Substitutions in a nanobody against an antitoxin domain

The target is an antitoxin Xre/MbcA/ParS-like toxin-binding domain-containing protein.

Target sequence: MLLQPIETTPSASQTPVITEEEAGALARTTVNLFRAWNLSDAEACILLGGLSARTWARWKEGQIGRIDRDLRMRMAHLMGIHKGLRYLFKDPARGYAWIRKPNDAFAGQSALDLMLRGEMADLSAMREWLDAERGAW

Starting nanobody, numbered sequentially rather than by an antibody scheme: QVQLQESGGGLVQAGGSLRLSCAASGYPVAGLRMMWYRQAPGKEREFVAAIKTLQPNEYADSVKGRFTISRDNAKNTVYLQMNSLKPEDTAVYYCAARPSWSRTSPIYWGQGTQVTVSS

All structures and binding changes described here are computed predictions, not measurements.

Where does a mutant with aspartate in place of Ser100 stand relative to the starting nanobody? It falls behind in predicted binding. The backbone of Ser100, in the binder's CDR3 loop, hydrogen-bonds to target Trp129, whereas aspartate makes no lasting contact. Binder Arg33 gains a salt bridge to target Glu133, but apparently this does not compensate. The starting design remains the incumbent, the best so far and the basis of the next mutant.

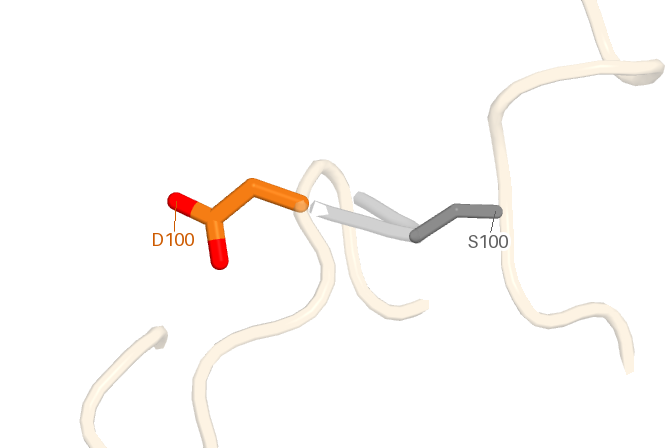
Aspartate in place of Ser100, with the old binder laid onto the new pose, the old side chain gray and the new one orange; target residues, blue in close-ups, are too distant to appear here. These views use one predicted model apiece and draw its polar contacts as dashes; only those that persist from model to model count as bonds in the text.

What is the expected effect of leucine in place of Ser100? It is expected to diminish binding. Leucine rests against target Ala105 and Trp129, but the backbone hydrogen bond disappears, as does the contact between binder Ile107 and target Trp137. The larger side chain may shift the loop, and serine stays.

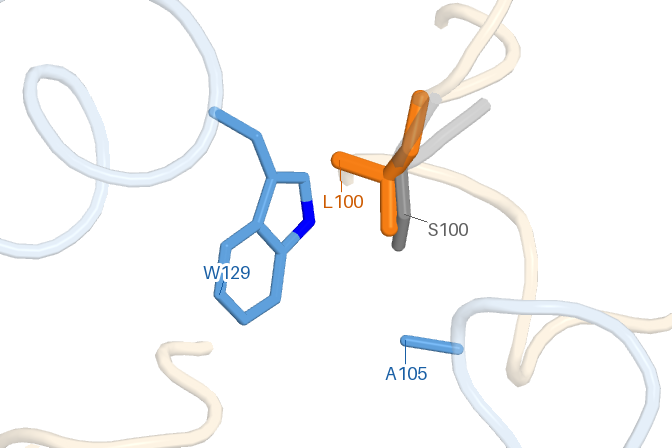
Leucine in place of Ser100, beside target Ala105 and Trp129.

Does alanine in place of Thr53 help or hurt? Neither, by prediction. At this CDR2 position, alanine keeps both the packing against target Trp129 and the backbone hydrogen bond to target Glu133. Threonine's hydroxyl and methyl groups therefore seem to add little. The incumbent is unchanged.

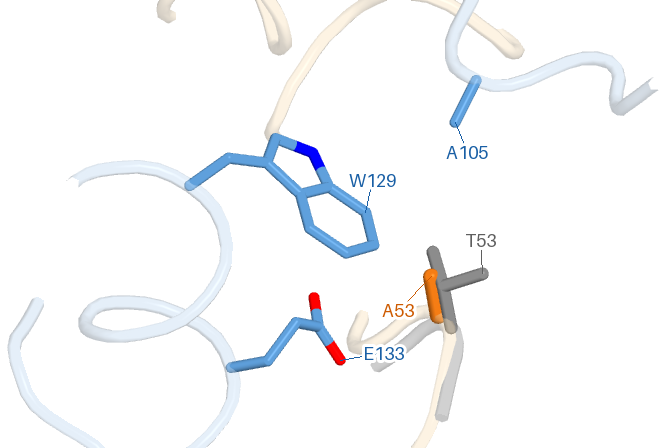
Alanine in place of Thr53, with target Ala105, Trp129 and Glu133.

Does asparagine in place of Arg33 reduce the binder's hold on the target? Yes, the predicted hold is greatly reduced. Arg33, in CDR1, lies against target Ala132 and Trp137, and the mutant cannot be placed on the target reliably. Arginine's long chain and flat, charged tip suit an aromatic neighbour, and asparagine may simply lack the reach. Arginine is kept.

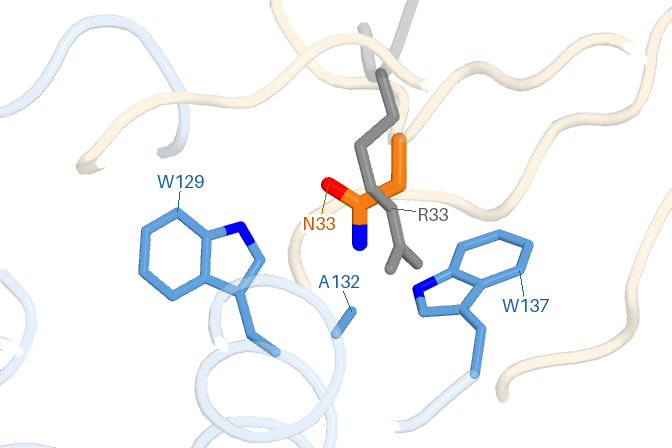
Asparagine in place of Arg33, with target Trp129, Ala132 and Trp137.

Where does phenylalanine in place of Trp101 leave the binder relative to the incumbent? Ahead, in predicted binding. Both rings sit against a hydrophobic patch formed by target Phe106, Leu114, Ala125 and Met126, and nearby in CDR3, binder Arg103 picks up target Ala121. The smaller ring may settle more comfortably, although its unchanged partners do not explain the gain. Phe101 is carried forward.

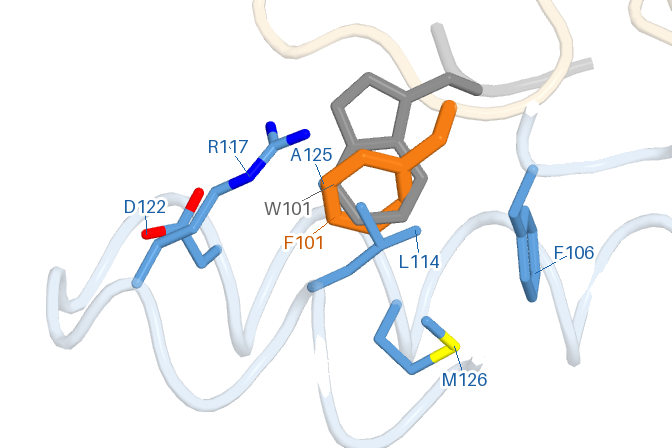
Phenylalanine in place of Trp101, with target residues including Phe106, Leu114, Ala125 and Met126.

What should arginine in place of Leu54 do to binding? It is expected to diminish it sharply. Leu54, in CDR2, nestles among target Phe89, Trp98 and Trp129 while its backbone hydrogen-bonds to target Glu133. With arginine, no dependable bound arrangement emerges. Burying a long, charged side chain in this aromatic pocket is probably too costly, and leucine stays.

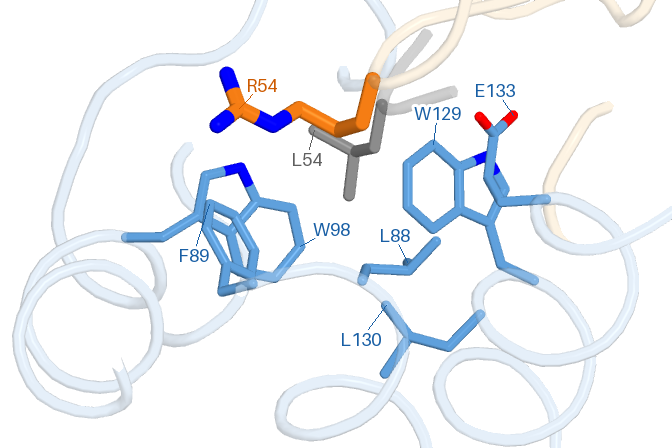
Arginine in place of Leu54, with target residues including Phe89, Trp98 and Trp129.

Is serine in place of Arg103 a help or a hindrance? It is predicted to be neither. In the incumbent, binder Arg103 touches target Ala121 and forms a salt bridge with target Asp122, while serine only grazes target Glu128. The salt bridge thus appears dispensable, as charge pairs competing with water often are. With no gain, Arg103 remains.

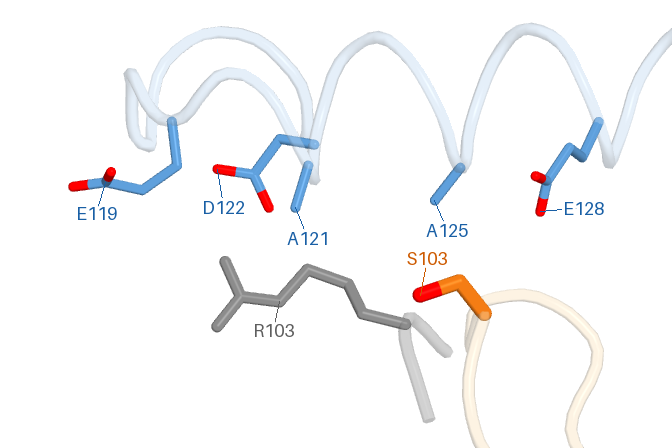
Serine in place of Arg103, with target residues including Ala121, Asp122 and Glu128.

Do tryptophan in place of Ala30 and asparagine in place of Lys52 loosen the hold? Yes, the modelled hold is far weaker. Ala30, in CDR1, sits against target Asp104, and Lys52, in CDR2, lies along target Glu133 and hydrogen-bonds to the backbone of target Ala132 and Gly135. The mutant has no trustworthy placement. Crowding by tryptophan or asparagine's shorter reach could each be responsible, and neither substitution is kept.

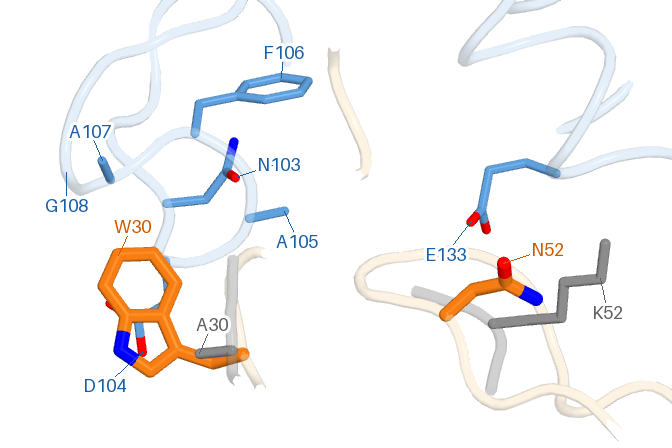
Tryptophan in place of Ala30 and asparagine in place of Lys52, laid onto the earlier design's pose, with target residues including Asp104 and Glu133.

How does a mutant with leucine in place of Gly31 and tyrosine in place of Phe101 compare with the incumbent? It trails in predicted binding. Gly31, in CDR1, only brushes target Asp104 and Ala105, whereas leucine packs against target Ala105 and Ala107. Tyrosine keeps the hydrophobic patch and adds a hydrogen bond to the backbone of target Asp122. These added contacts do not explain the decline, which cannot be assigned to either substitution. Both are dropped.

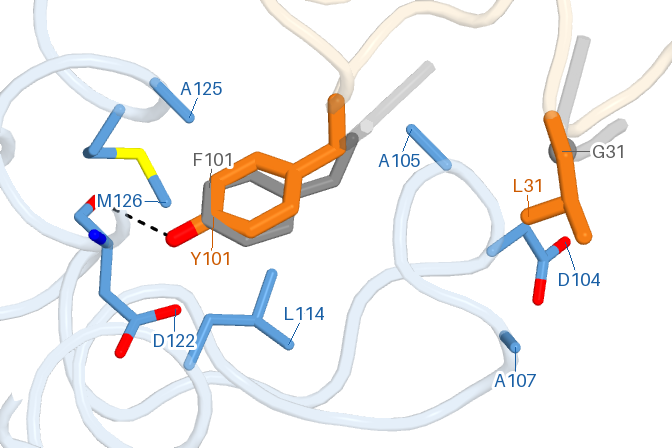
Leucine in place of Gly31 and tyrosine in place of Phe101, with target residues including Ala105, Ala107, Leu114 and Asp122.

What effect is expected from glycine in place of Gln55 together with leucine in place of Ser100? Binding is expected to weaken. Gln55, in CDR2, leans on target Leu88, and glycine gives that up for a faint touch on target Glu133. Leucine presses against target Ala105 and Trp129, which serine only skims in this incumbent. Leucine's earlier showing makes it a suspect, but glycine may contribute too. The incumbent stands.

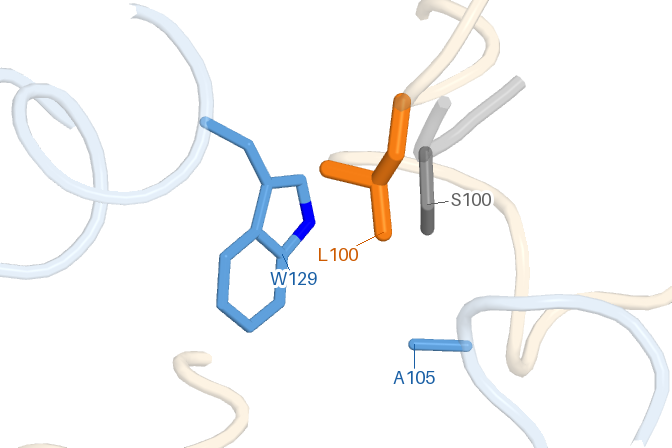
Leucine in place of Ser100, one of the paired substitutions, with target Ala105 and Trp129.

Do glutamine in place of Gly31 and glutamine in place of Thr53 help or hurt? They help, according to the prediction. Gln31 reaches target Ala107, which glycine does not. Gln53 preserves the contacts with target Trp129 and Glu133 and adds a hydrogen bond to target Asn103. Meanwhile, binder Lys52 moves its hydrogen bond from the backbone of target Ala132 to that of Glu133. Long, neutral polar side chains plausibly suit the target loop bearing Asn103 and Ala107, though neither can be credited alone. Both join the incumbent.

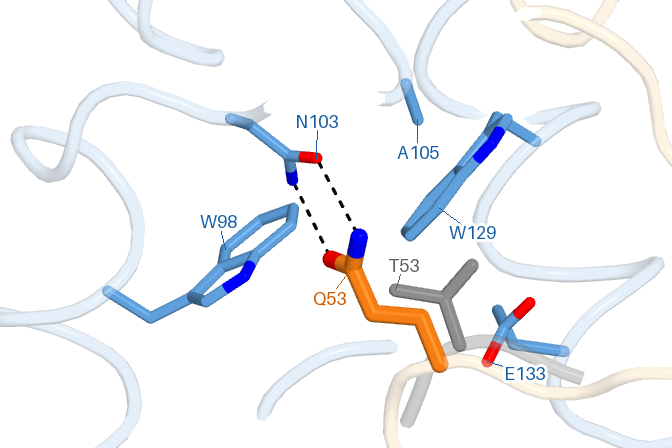
Glutamine in place of Thr53, with target residues including Asn103, Trp129 and Glu133.

On this new background, does leucine in place of Ser100 reduce the hold? Yes, the computed hold is reduced. Serine now contacts target Ala105, and leucine adds target Trp129. However, binder Ala50, Lys52 and Glu58 all lose contact with target Trp137. Extra bulk here seems to buy local packing at the expense of the fit elsewhere, so serine is retained.

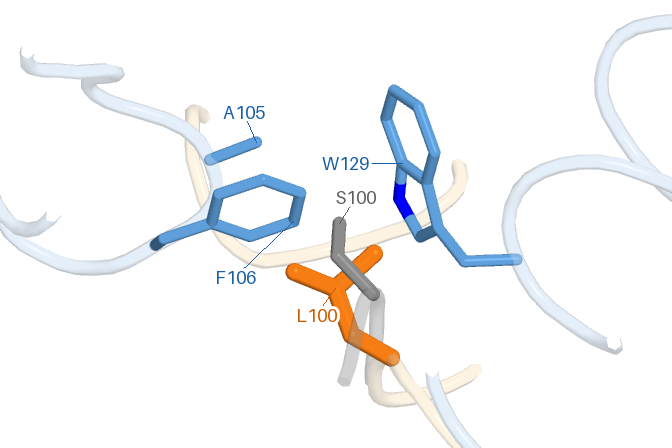
Leucine in place of Ser100, with target Ala105, Phe106 and Trp129.

Where does the mutant with arginine in place of Lys52 stand? It is level with the incumbent in predicted binding. Arginine, like lysine, lies against target Glu133 and hydrogen-bonds to its backbone, though it gives up target Trp137. Either long, positively charged donor appears to serve, and Lys52 stays.

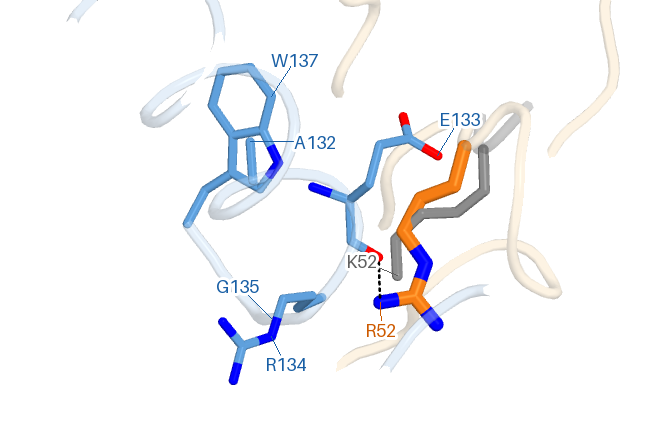
Arginine in place of Lys52, with target residues including Ala132, Glu133 and Trp137.

What is the expected effect of asparagine in place of Pro99? It is expected to enhance binding. Proline at this CDR3 position has no persistent target contact, and asparagine scarcely reaches target Trp137, so the effect is probably indirect. In CDR1, Ala30 gains contact with target Asp104, Gln31 meets target Ala105, and Arg33 hydrogen-bonds to the backbone of target Trp137, although binder Met35 and Ala50 lose their packing on that tryptophan. Removing proline's rigid ring may let the loops resettle. Asn99 is carried forward.

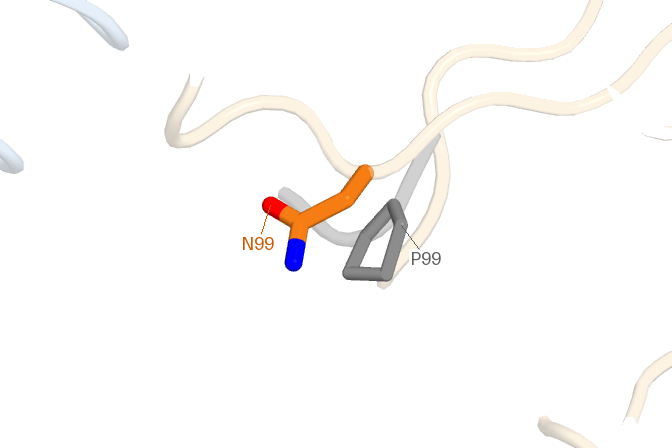
Asparagine in place of Pro99, with no target residue near enough to be drawn.

Does tyrosine in place of Leu54 help or hurt? It hurts predicted binding badly. Leucine contacts target Leu88, Phe89, Trp98 and Trp129. Tyrosine keeps the aromatic partners and adds hydrogen bonds to target Trp98 and Asn103, but it loses Leu88, and binder Gln53 comes away from target Trp129. Together with the arginine mutant, this suggests a pocket suited to a moderately sized nonpolar side chain. Leu54 remains.

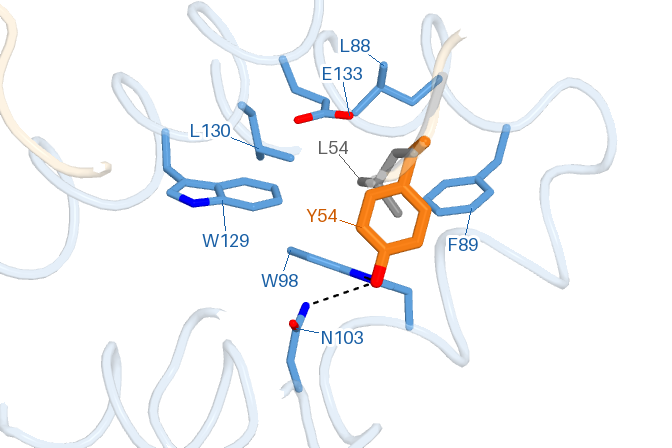
Tyrosine in place of Leu54, with target residues including Phe89, Trp98, Asn103 and Trp129.

Do valine in place of Ser100 and leucine in place of Phe101 weaken the hold? Yes, the predicted hold is weaker. Valine adds target Glu128 to serine's contact with target Trp129, and leucine meets the same partners as phenylalanine. Elsewhere, binder Arg33, Lys52 and Arg103 lose hydrogen bonds to the target. Valine's branching or the loss of the ring could alter how CDR3 sits, but the pair cannot be separated. Neither is adopted.

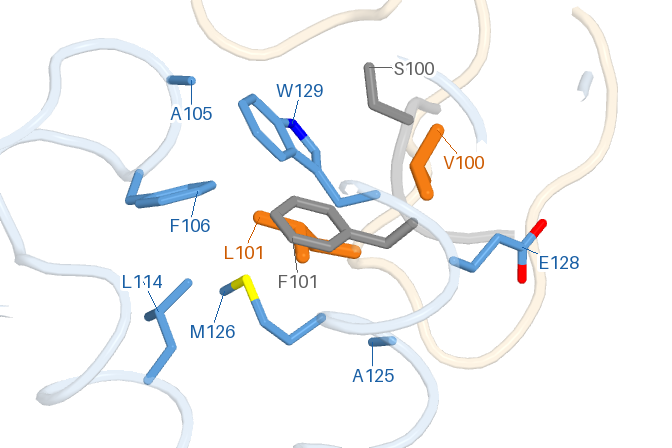
Valine in place of Ser100 and leucine in place of Phe101, with target residues including Phe106, Leu114, Glu128 and Trp129.

How does methionine in place of Gln55 compare with the incumbent? The two are about level in predicted binding. Both side chains rest on target Leu88, suggesting that this contact depends more on a stretch of carbon chain than on the amide. Gln55 is kept.

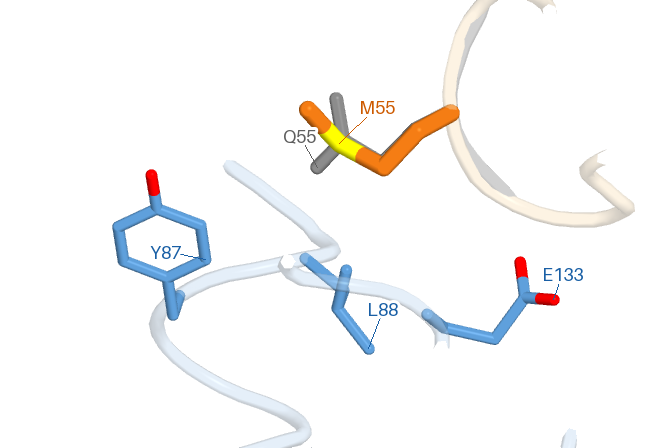
Methionine in place of Gln55, with target Tyr87, Leu88 and Glu133.

The best design of the series has glutamine in place of both Gly31 and Thr53, asparagine in place of Pro99 and phenylalanine in place of Trp101. Its interface is modelled with confidence, and it is predicted to bind far better than the starting nanobody.

Its sequence is: QVQLQESGGGLVQAGGSLRLSCAASGYPVAQLRMMWYRQAPGKEREFVAAIKQLQPNEYADSVKGRFTISRDNAKNTVYLQMNSLKPEDTAVYYCAARNSFSRTSPIYWGQGTQVTVSS

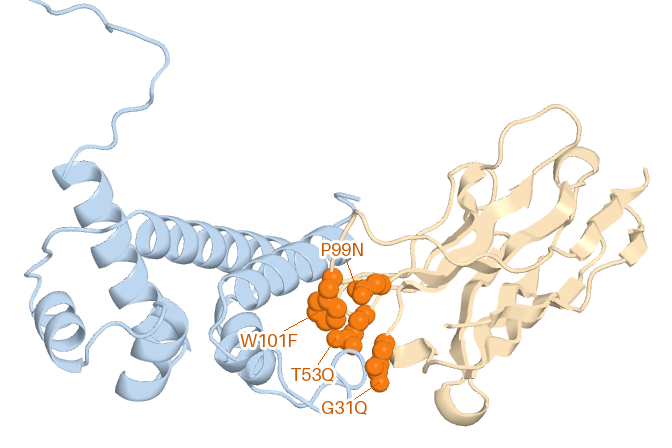
The whole final complex, with the target pale blue, the binder pale orange and the side chains that differ from the start as orange spheres.

What, then, does this target want from a binder? The predictions favor two hydrophobic anchors. Binder Leu54 occupies the pocket of target Leu88, Phe89, Trp98 and Trp129, and binder Phe101, preferred over tryptophan, covers target Phe106, Leu114, Ala125 and Trp129. Around them, the predictions favor long hydrogen-bond donors facing the target's C-terminal backbone, with arginine at binder position 33 and lysine or arginine at 52. They also favor the glutamine pair at 31 and 53, a small serine at 100, and asparagine over proline at 99. Binder positions 55 and 103 look more forgiving, accepting methionine and serine respectively.

The predictions argue against a charged or bulky aromatic side chain at binder position 54, against shortening Arg33 to asparagine, and against aspartate or leucine at 100. They also caution against judging a substitution by its own new contacts, since added packing or hydrogen bonds can accompany a poorer modelled fit overall.